Scientist: The target is acyl-CoA thioester hydrolase from Novosphingobium: MAKPDPALLDPARYPFSCRIEPRFGDLDLNMHINNVAMAGMLEDARVRFFREAGGHKHLAGLSTMVASISIDYLGETHYPDAVTVHGAIERLGRTSQQVVQVVMQGDSPVVFARTVIVMVGLEGPAPLTDGYLENAGPWMFRA

The starting antibody Fv, numbered sequentially along each of its heavy (HC) and light (LC) chains, is: VH: QVQLVQSGAEVKKPGASVKVSCKASGYTFTDNAIHWVRQAPGQGLEWMGYIDPYSGTTKYNEKFKGKATMTSDTSASTAYMELSSLRSDDTAVYYCARDEGIVSNSDYWGQGTTVTVSS VL: DIVMTQSPSTLSASVGDRVTITCKASQSIYKQLAWYQQKPGKAPKLLISDASNLESGVPSRFSGSGSGTEFTLTISSLQPDDFATYFCQQIFGQRTTFGQGTKLEIK

Folding the sequences together gives this model.
Amino acid sequence: MAKPDPALLDPARYPFSCRIEPRFGDLDLNMHINNVAMAGMLEDARVRFFREAGGHKHLAGLSTMVASISIDYLGETHYPDAVTVHGAIERLGRTSQQVVQVVMQGDSPVVFARTVIVMVGLEGPAPLTDGYLENAGPWMFRA
Amino acid sequence: QVQLVQSGAEVKKPGASVKVSCKASGYTFTDNAIHWVRQAPGQGLEWMGYIDPYSGTTKYNEKFKGKATMTSDTSASTAYMELSSLRSDDTAVYYCARDEGIVSNSDYWGQGTTVTVSS
Amino acid sequence: DIVMTQSPSTLSASVGDRVTITCKASQSIYKQLAWYQQKPGKAPKLLISDASNLESGVPSRFSGSGSGTEFTLTISSLQPDDFATYFCQQIFGQRTTFGQGTKLEIK
């Protein structure tokens, strides 16, 4: 199994974070956070990130859609301890952005995810606006 | 195998127009934008613009607005770039290049089309 | 538009040398830079994406580094097949630009 670049597992490189507490119903038979619930936590964190970053203010009538997500499950999770989901913009394209997230429990990276988000207009994928690009700067993954 | 095959060399007189074609194969044509890049003799690469075949959206380098027109025919998996009011300084090799999908680097290039403008 | 400035314009080197080509952006493009190789009469070939990601089939003697406004392409041990012109390209957002190119000549 390929592991992410170690730099992507360093939470200090991510400008956004939020805390999510697992519920008992989120657990699998091994008392770990199940993979579907983890995907839901990643989505919730991306929505919080998008809103905190002010992305919704720069859509200019466009919307966003997730085109793809890859999730690497790196380690065990433990209930009832919270997780911290870190977020950053890794890449800005013509009509899309790539968002990276690392999920930490304590000092342990337990999940890494990469999501492609497409800007969408009435006729399909639409270019990122200049305002959206300018707004993104503080939220980029830190080298 | 992804391929971009361009139309053949053209010799034109000043004031004429030329339409260069770029036929794509080996992938879903509407998934990727097609960029056009100019290389004048002995010079570097100059980005002219792109067309997104899915929506027909175009973006032009300001230098080429009014000079170049980019279109596509999704039923033929072909992108076109037309140059109008040709001048001798439009003599160049013109490339089409596929972007990497939603992001802009170009992983596949056409072979180039030489356009020569001479009186 | 984001201006990309390459240096040097021409570089002469011998087989086995380590060579470095530099590309500077007029504003931060983070890591969104590509490197291309072009041989005479041929289309450019993508070598490196996102400043440092080596494309499949590209020899490991090629490497890229940098972020922000300054980037380098390095060939660790120059081979005869590496004689070519090299271009950087900023790929940040919907408008893209190329550096003016660096011609690598073998002594």

Colleague: All structures and binding effects here are predicted, not measured, and may be mistaken.

Scientist: Does HC p.Asp99Trp with HC p.Ile102Tyr make this a weaker binder?

Colleague: Yes, it is predicted to be far weaker. HC Asp99 forms a salt bridge with target Arg94, and HC Ile102 rests against target Val116. The variant has no reliable pose, so lost charge and crowding are only possible explanations.

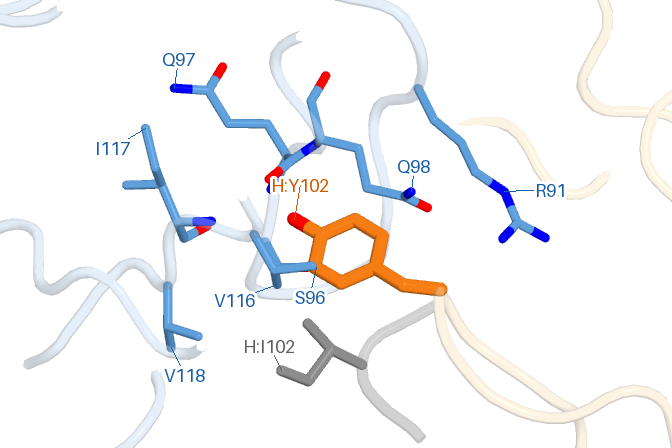
HC p.Ile102Tyr overlaid on the earlier pose near target Ser96, Gln98 and Val116, with the old side chain gray, the new orange and target residues blue. These views use one predicted model apiece and draw its polar contacts as dashes; the discussion ignores those that don't recur across predictions.

Scientist: Would HC p.Ile102Thr with LC p.Gln94Asn outcompete the starting design?

Colleague: Yes, the prediction favors it, and both edits carry forward. HC Thr102 trades packing against target Val116 for hydrogen bonds with target Arg94, Thr95 and Ser96, mostly through its backbone. The shorter LC Asn94 leaves target Pro127 and hydrogen-bonds to the target's Leu128 backbone. Either edit could account for the gain.

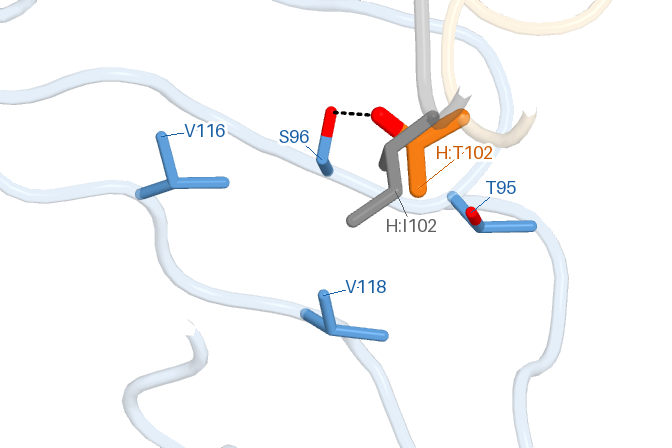
HC p.Ile102Thr beside target Thr95, Ser96 and Val116.

Scientist: Suppose we introduce HC p.Asp99Arg and LC p.Gly93Ser. What happens to binding?

Colleague: Predicted binding drops sharply, with no dependable pose. HC Arg99 would put a positive charge beside target Arg94. LC Gly93 makes backbone hydrogen bonds with target Leu92 and Arg94, a close approach that may leave no room for a side chain.

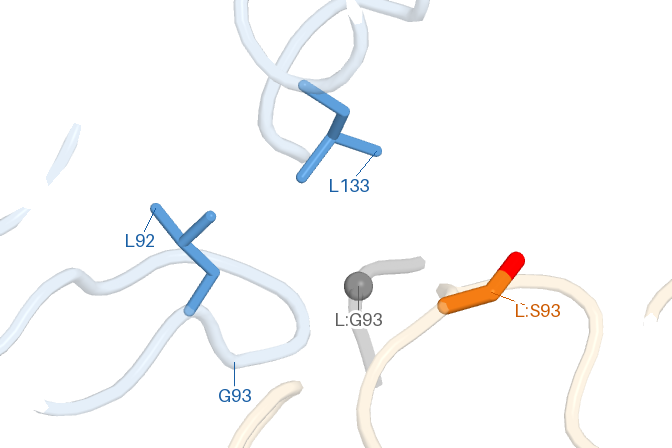
LC p.Gly93Ser overlaid on the earlier pose near target Leu92, Gly93 and Leu133.

Scientist: How does HC p.Ser55Asn compare in affinity with the best design so far?

Colleague: It is predicted to outperform it, and is kept. HC Ser55 only grazes target Glu123 and Pro125, whereas the longer asparagine hydrogen-bonds to both backbones. That extra reach probably explains the gain. Elsewhere, HC Val103 regains contact with target Arg91, while HC Tyr54 leaves target Glu123.

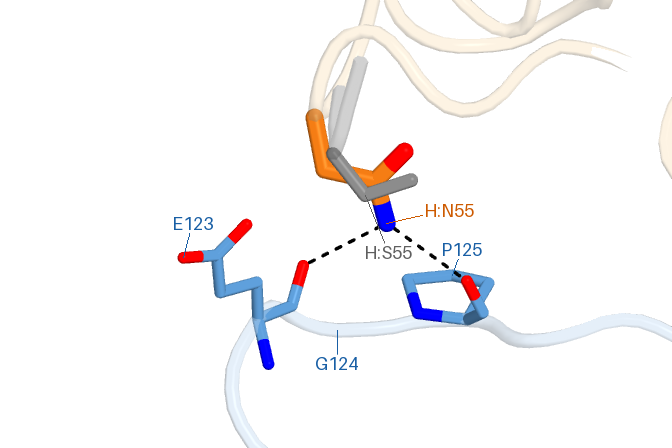
HC p.Ser55Asn beside target Glu123, Gly124 and Pro125.

Scientist: Do HC p.Thr57Asn and HC p.Asp99Glu weaken binding?

Colleague: No, modelled binding strengthens, and both stay. HC Glu99 keeps the salt bridge to target Arg94 and now packs against it, plausibly through its extra methylene. HC residue 57 only skims the target either way. Two backbone hydrogen bonds disappear, and neither edit can take sole credit.

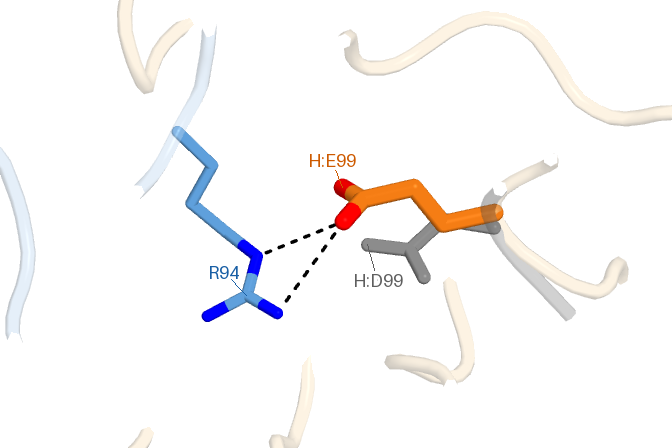
HC p.Asp99Glu beside target Arg94.

Scientist: Would HC p.Asp52Ile with HC p.Glu99Asp outcompete the best design so far?

Colleague: No, it is expected to lose heavily. Isoleucine cannot replace the salt bridge from HC Asp52 to target Arg94, and the shorter HC Asp99 keeps its own bridge but loses its packing. The pose shifts, and LC Asn94 also leaves that arginine.

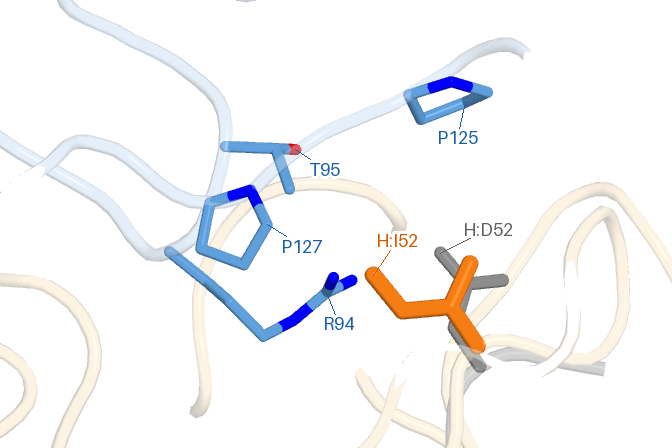
HC p.Asp52Ile near target Arg94, Thr95, Pro125 and Pro127.

Scientist: What happens if we introduce HC p.Asp52Tyr and HC p.Asn55Leu?

Colleague: Computed binding falls steeply, and no trustworthy pose emerges. Tyrosine lacks the charge that pairs with target Arg94, and leucine's side chain cannot hydrogen-bond to target Glu123 and Pro125. Both losses may matter.

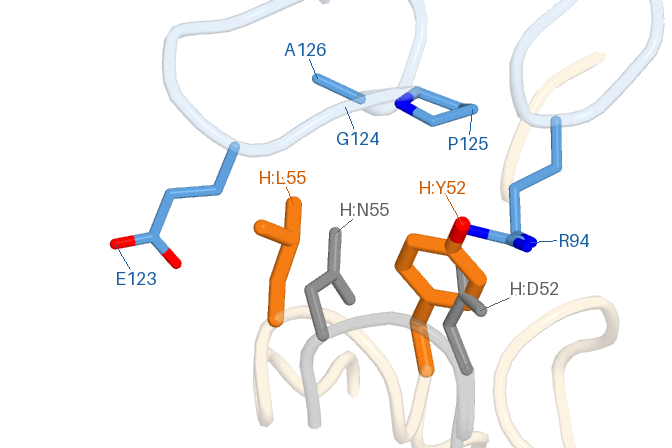
HC p.Asp52Tyr and HC p.Asn55Leu near target Arg94, Glu123 and Pro125.

Scientist: How does the variant with HC p.Ala33Glu and HC p.Glu99Asp compare?

Colleague: Its predicted affinity falls far short, and its pose is uncertain. HC Ala33 just brushes target Arg94, which already pairs with two binder acids. A third might crowd or repel them, while shortening HC Glu99 may cost packing.

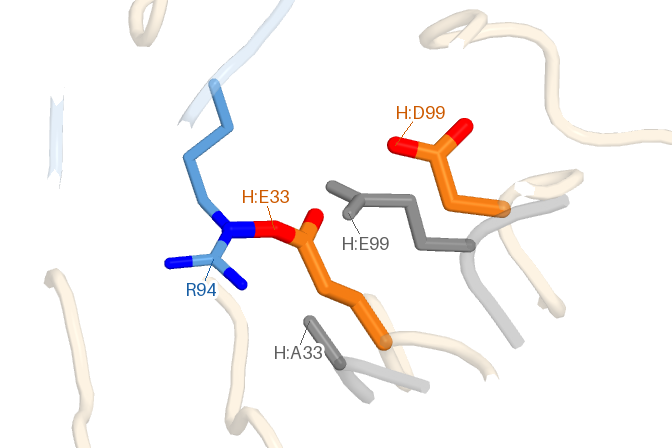
HC p.Ala33Glu and HC p.Glu99Asp around target Arg94.

Scientist: Do LC p.Gln32Asp and LC p.Gly93Gln make a weaker binder?

Colleague: Yes, much weaker in the prediction, with no settled pose. LC Gln32 lies against target Arg91 and hydrogen-bonds to the target's Leu92 backbone. Aspartate may fail to make that bond, and glutamine at LC 93 may obstruct the backbone pairing.

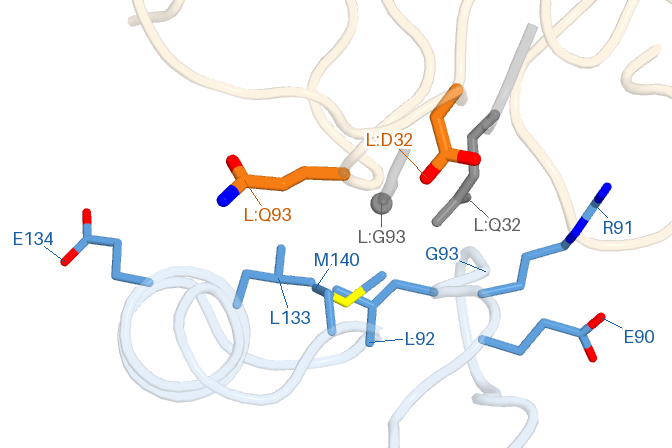
LC p.Gln32Asp and LC p.Gly93Gln near target Arg91, Leu92 and Leu133.

Scientist: Would HC p.Asn32His with HC p.Thr102Ile outcompete the best design so far?

Colleague: Yes, it is predicted to, and both edits carry forward. HC Ile102 gives up threonine's contacts with target Arg91 and Ser96 but packs against target Gln98 and Val116, keeping its backbone bond to target Arg94. HC residue 32 makes no lasting contact before or after. Hydrophobic packing may help, so threonine need not have driven the earlier gain, though no variant isolates it.

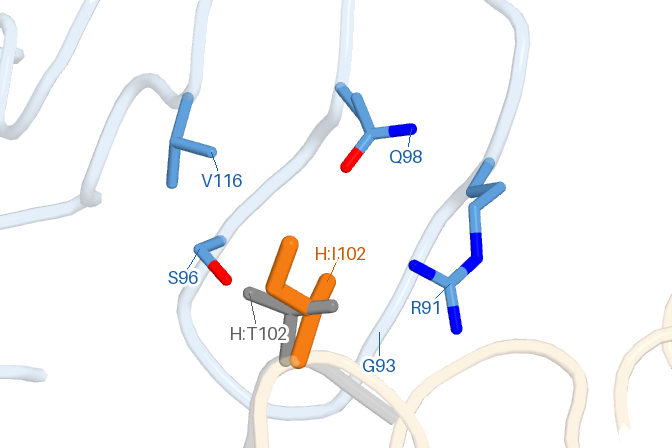
HC p.Thr102Ile near target Ser96, Gln98 and Val116.

Scientist: What happens to binding with LC p.Gln32Trp and LC p.Gly93Gln?

Colleague: It is predicted to decrease greatly, without a reliable pose. Both original residues hydrogen-bond to the target's Leu92 backbone, and larger replacements may not fit there.

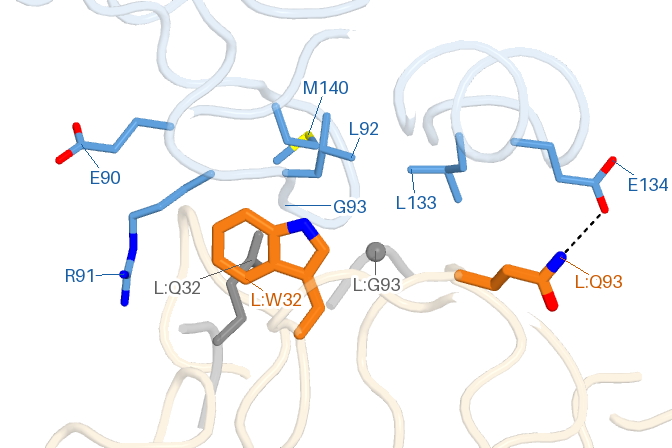
LC p.Gln32Trp and LC p.Gly93Gln near target Arg91, Leu92 and Leu133.

Scientist: How does affinity compare after HC p.Ala33Glu and HC p.Asn55Phe?

Colleague: Modelled affinity is far lower. HC Glu33 gains a salt bridge to target Arg94, but HC Asp52 loses its own, suggesting the acids compete. HC Phe55 lies along target Glu123 to Pro125 without asparagine's hydrogen bonds. New bonds elsewhere apparently cannot compensate.

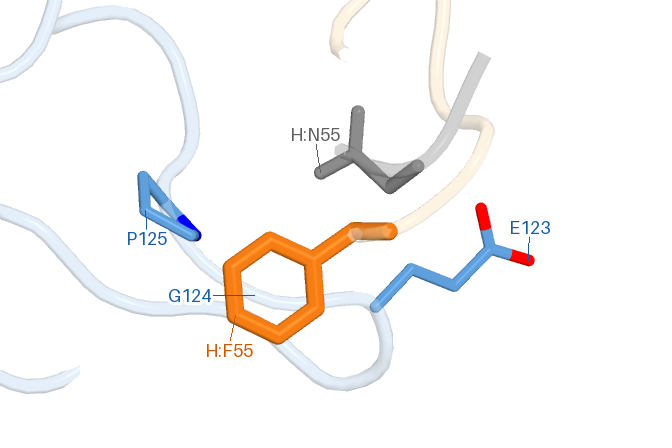
HC p.Asn55Phe beside target Glu123, Gly124 and Pro125.

Scientist: Do HC p.Tyr54Ile and LC p.Phe92Lys weaken the binder?

Colleague: Yes, predicted binding is weaker. HC Tyr54 rests on target Pro125, which isoleucine hardly reaches. LC Lys92 keeps phenylalanine's contact with target Leu92 but loses target Leu133. Aromatic rings seem to cover these nonpolar surfaces better.

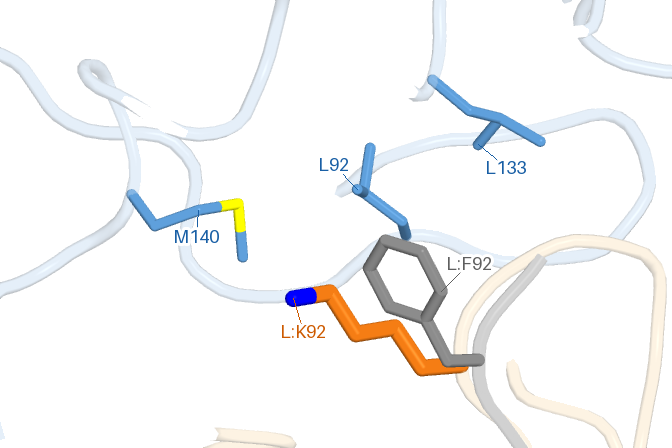
LC p.Phe92Lys near target Leu92, Leu133 and Met140.

Scientist: Would LC p.Tyr30Met with LC p.Phe92Leu outcompete the best design so far?

Colleague: No, it is expected to lose. LC Met30 keeps target Met140 and exchanges target Gly137 for target Glu90, Arg91 and Leu92. LC Leu92, like lysine, misses target Leu133, hinting that hydrophobicity alone is not enough there.

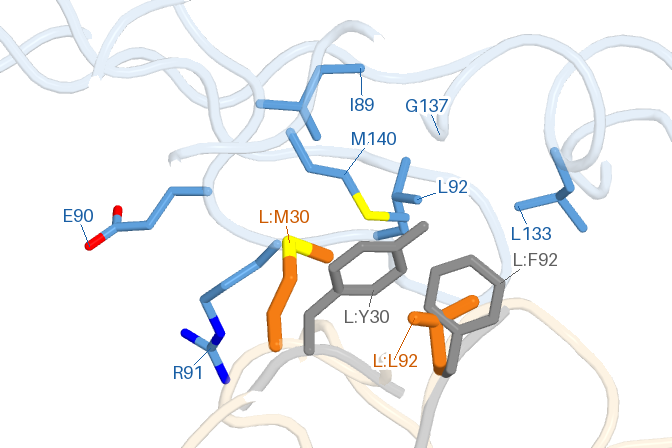
LC p.Tyr30Met and LC p.Phe92Leu near target Leu92, Leu133, Gly137 and Met140.

Scientist: Suppose we introduce HC p.Val103Phe and HC p.Asn105Phe. What happens?

Colleague: Computed binding decreases sharply. HC Phe103 adds target Gly93 and Gln98 to valine's contact with target Arg91, while HC residue 105 goes from no stable contact to grazing that arginine. However, HC Ile102 loses target Gln98 and swaps its backbone bond from target Arg94 to Ser96, and LC Phe92 loses target Leu133. The added bulk may displace them.

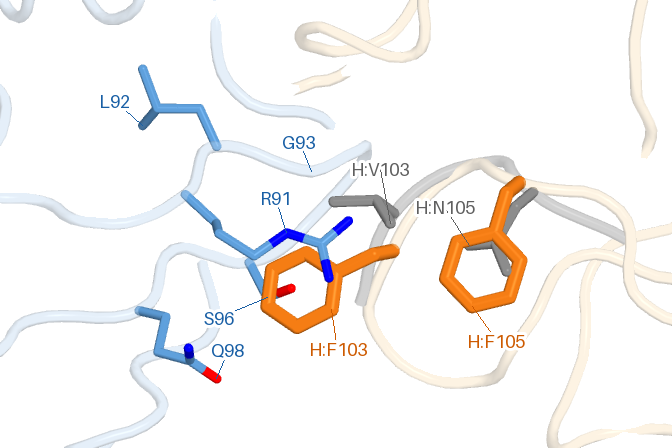
HC p.Val103Phe and HC p.Asn105Phe near target Arg91, Gly93 and Gln98.

Scientist: Which design is best overall?

Colleague: The one carrying HC p.Asn32His, p.Ser55Asn, p.Thr57Asn and p.Asp99Glu, plus LC p.Gln94Asn. It has a confidently modelled interface and is predicted to bind far better than the start: VH: QVQLVQSGAEVKKPGASVKVSCKASGYTFTDHAIHWVRQAPGQGLEWMGYIDPYNGNTKYNEKFKGKATMTSDTSASTAYMELSSLRSDDTAVYYCAREEGIVSNSDYWGQGTTVTVSS VL: DIVMTQSPSTLSASVGDRVTITCKASQSIYKQLAWYQQKPGKAPKLLISDASNLESGVPSRFSGSGSGTEFTLTISSLQPDDFATYFCQQIFGNRTTFGQGTKLEIK

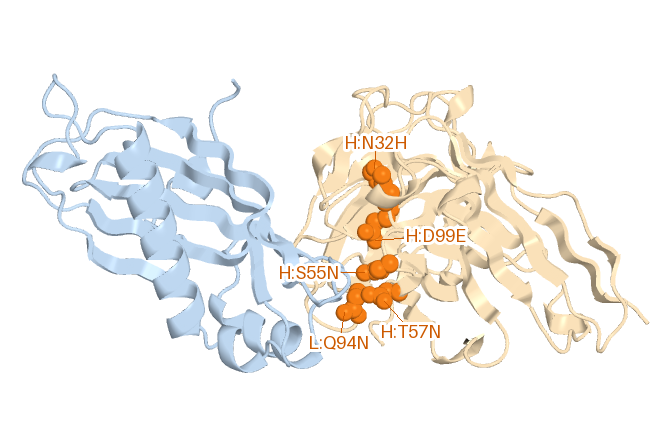
The final complex, with the target pale blue, the binder pale orange and side chains differing from the start as orange spheres.

Scientist: What does this target want from a binder?

Colleague: The predictions favor two acids, HC Asp52 and Glu99, around target Arg94, with HC Tyr50 packed alongside, and another acid, LC Asp50, at target Arg91. They favor amides at HC 55, LC 32 and LC 94 to bond with the target's backbone, and glycine at LC 93. Aromatic rings suit HC 54, LC 30 and LC 92, while branched hydrophobic side chains suit HC 102 and 103.

They disfavor removing either acid at target Arg94, adding a third at HC 33, or enlarging LC 93 or HC 103. Since nearly all edits come in pairs, most of these single-position preferences remain inferences.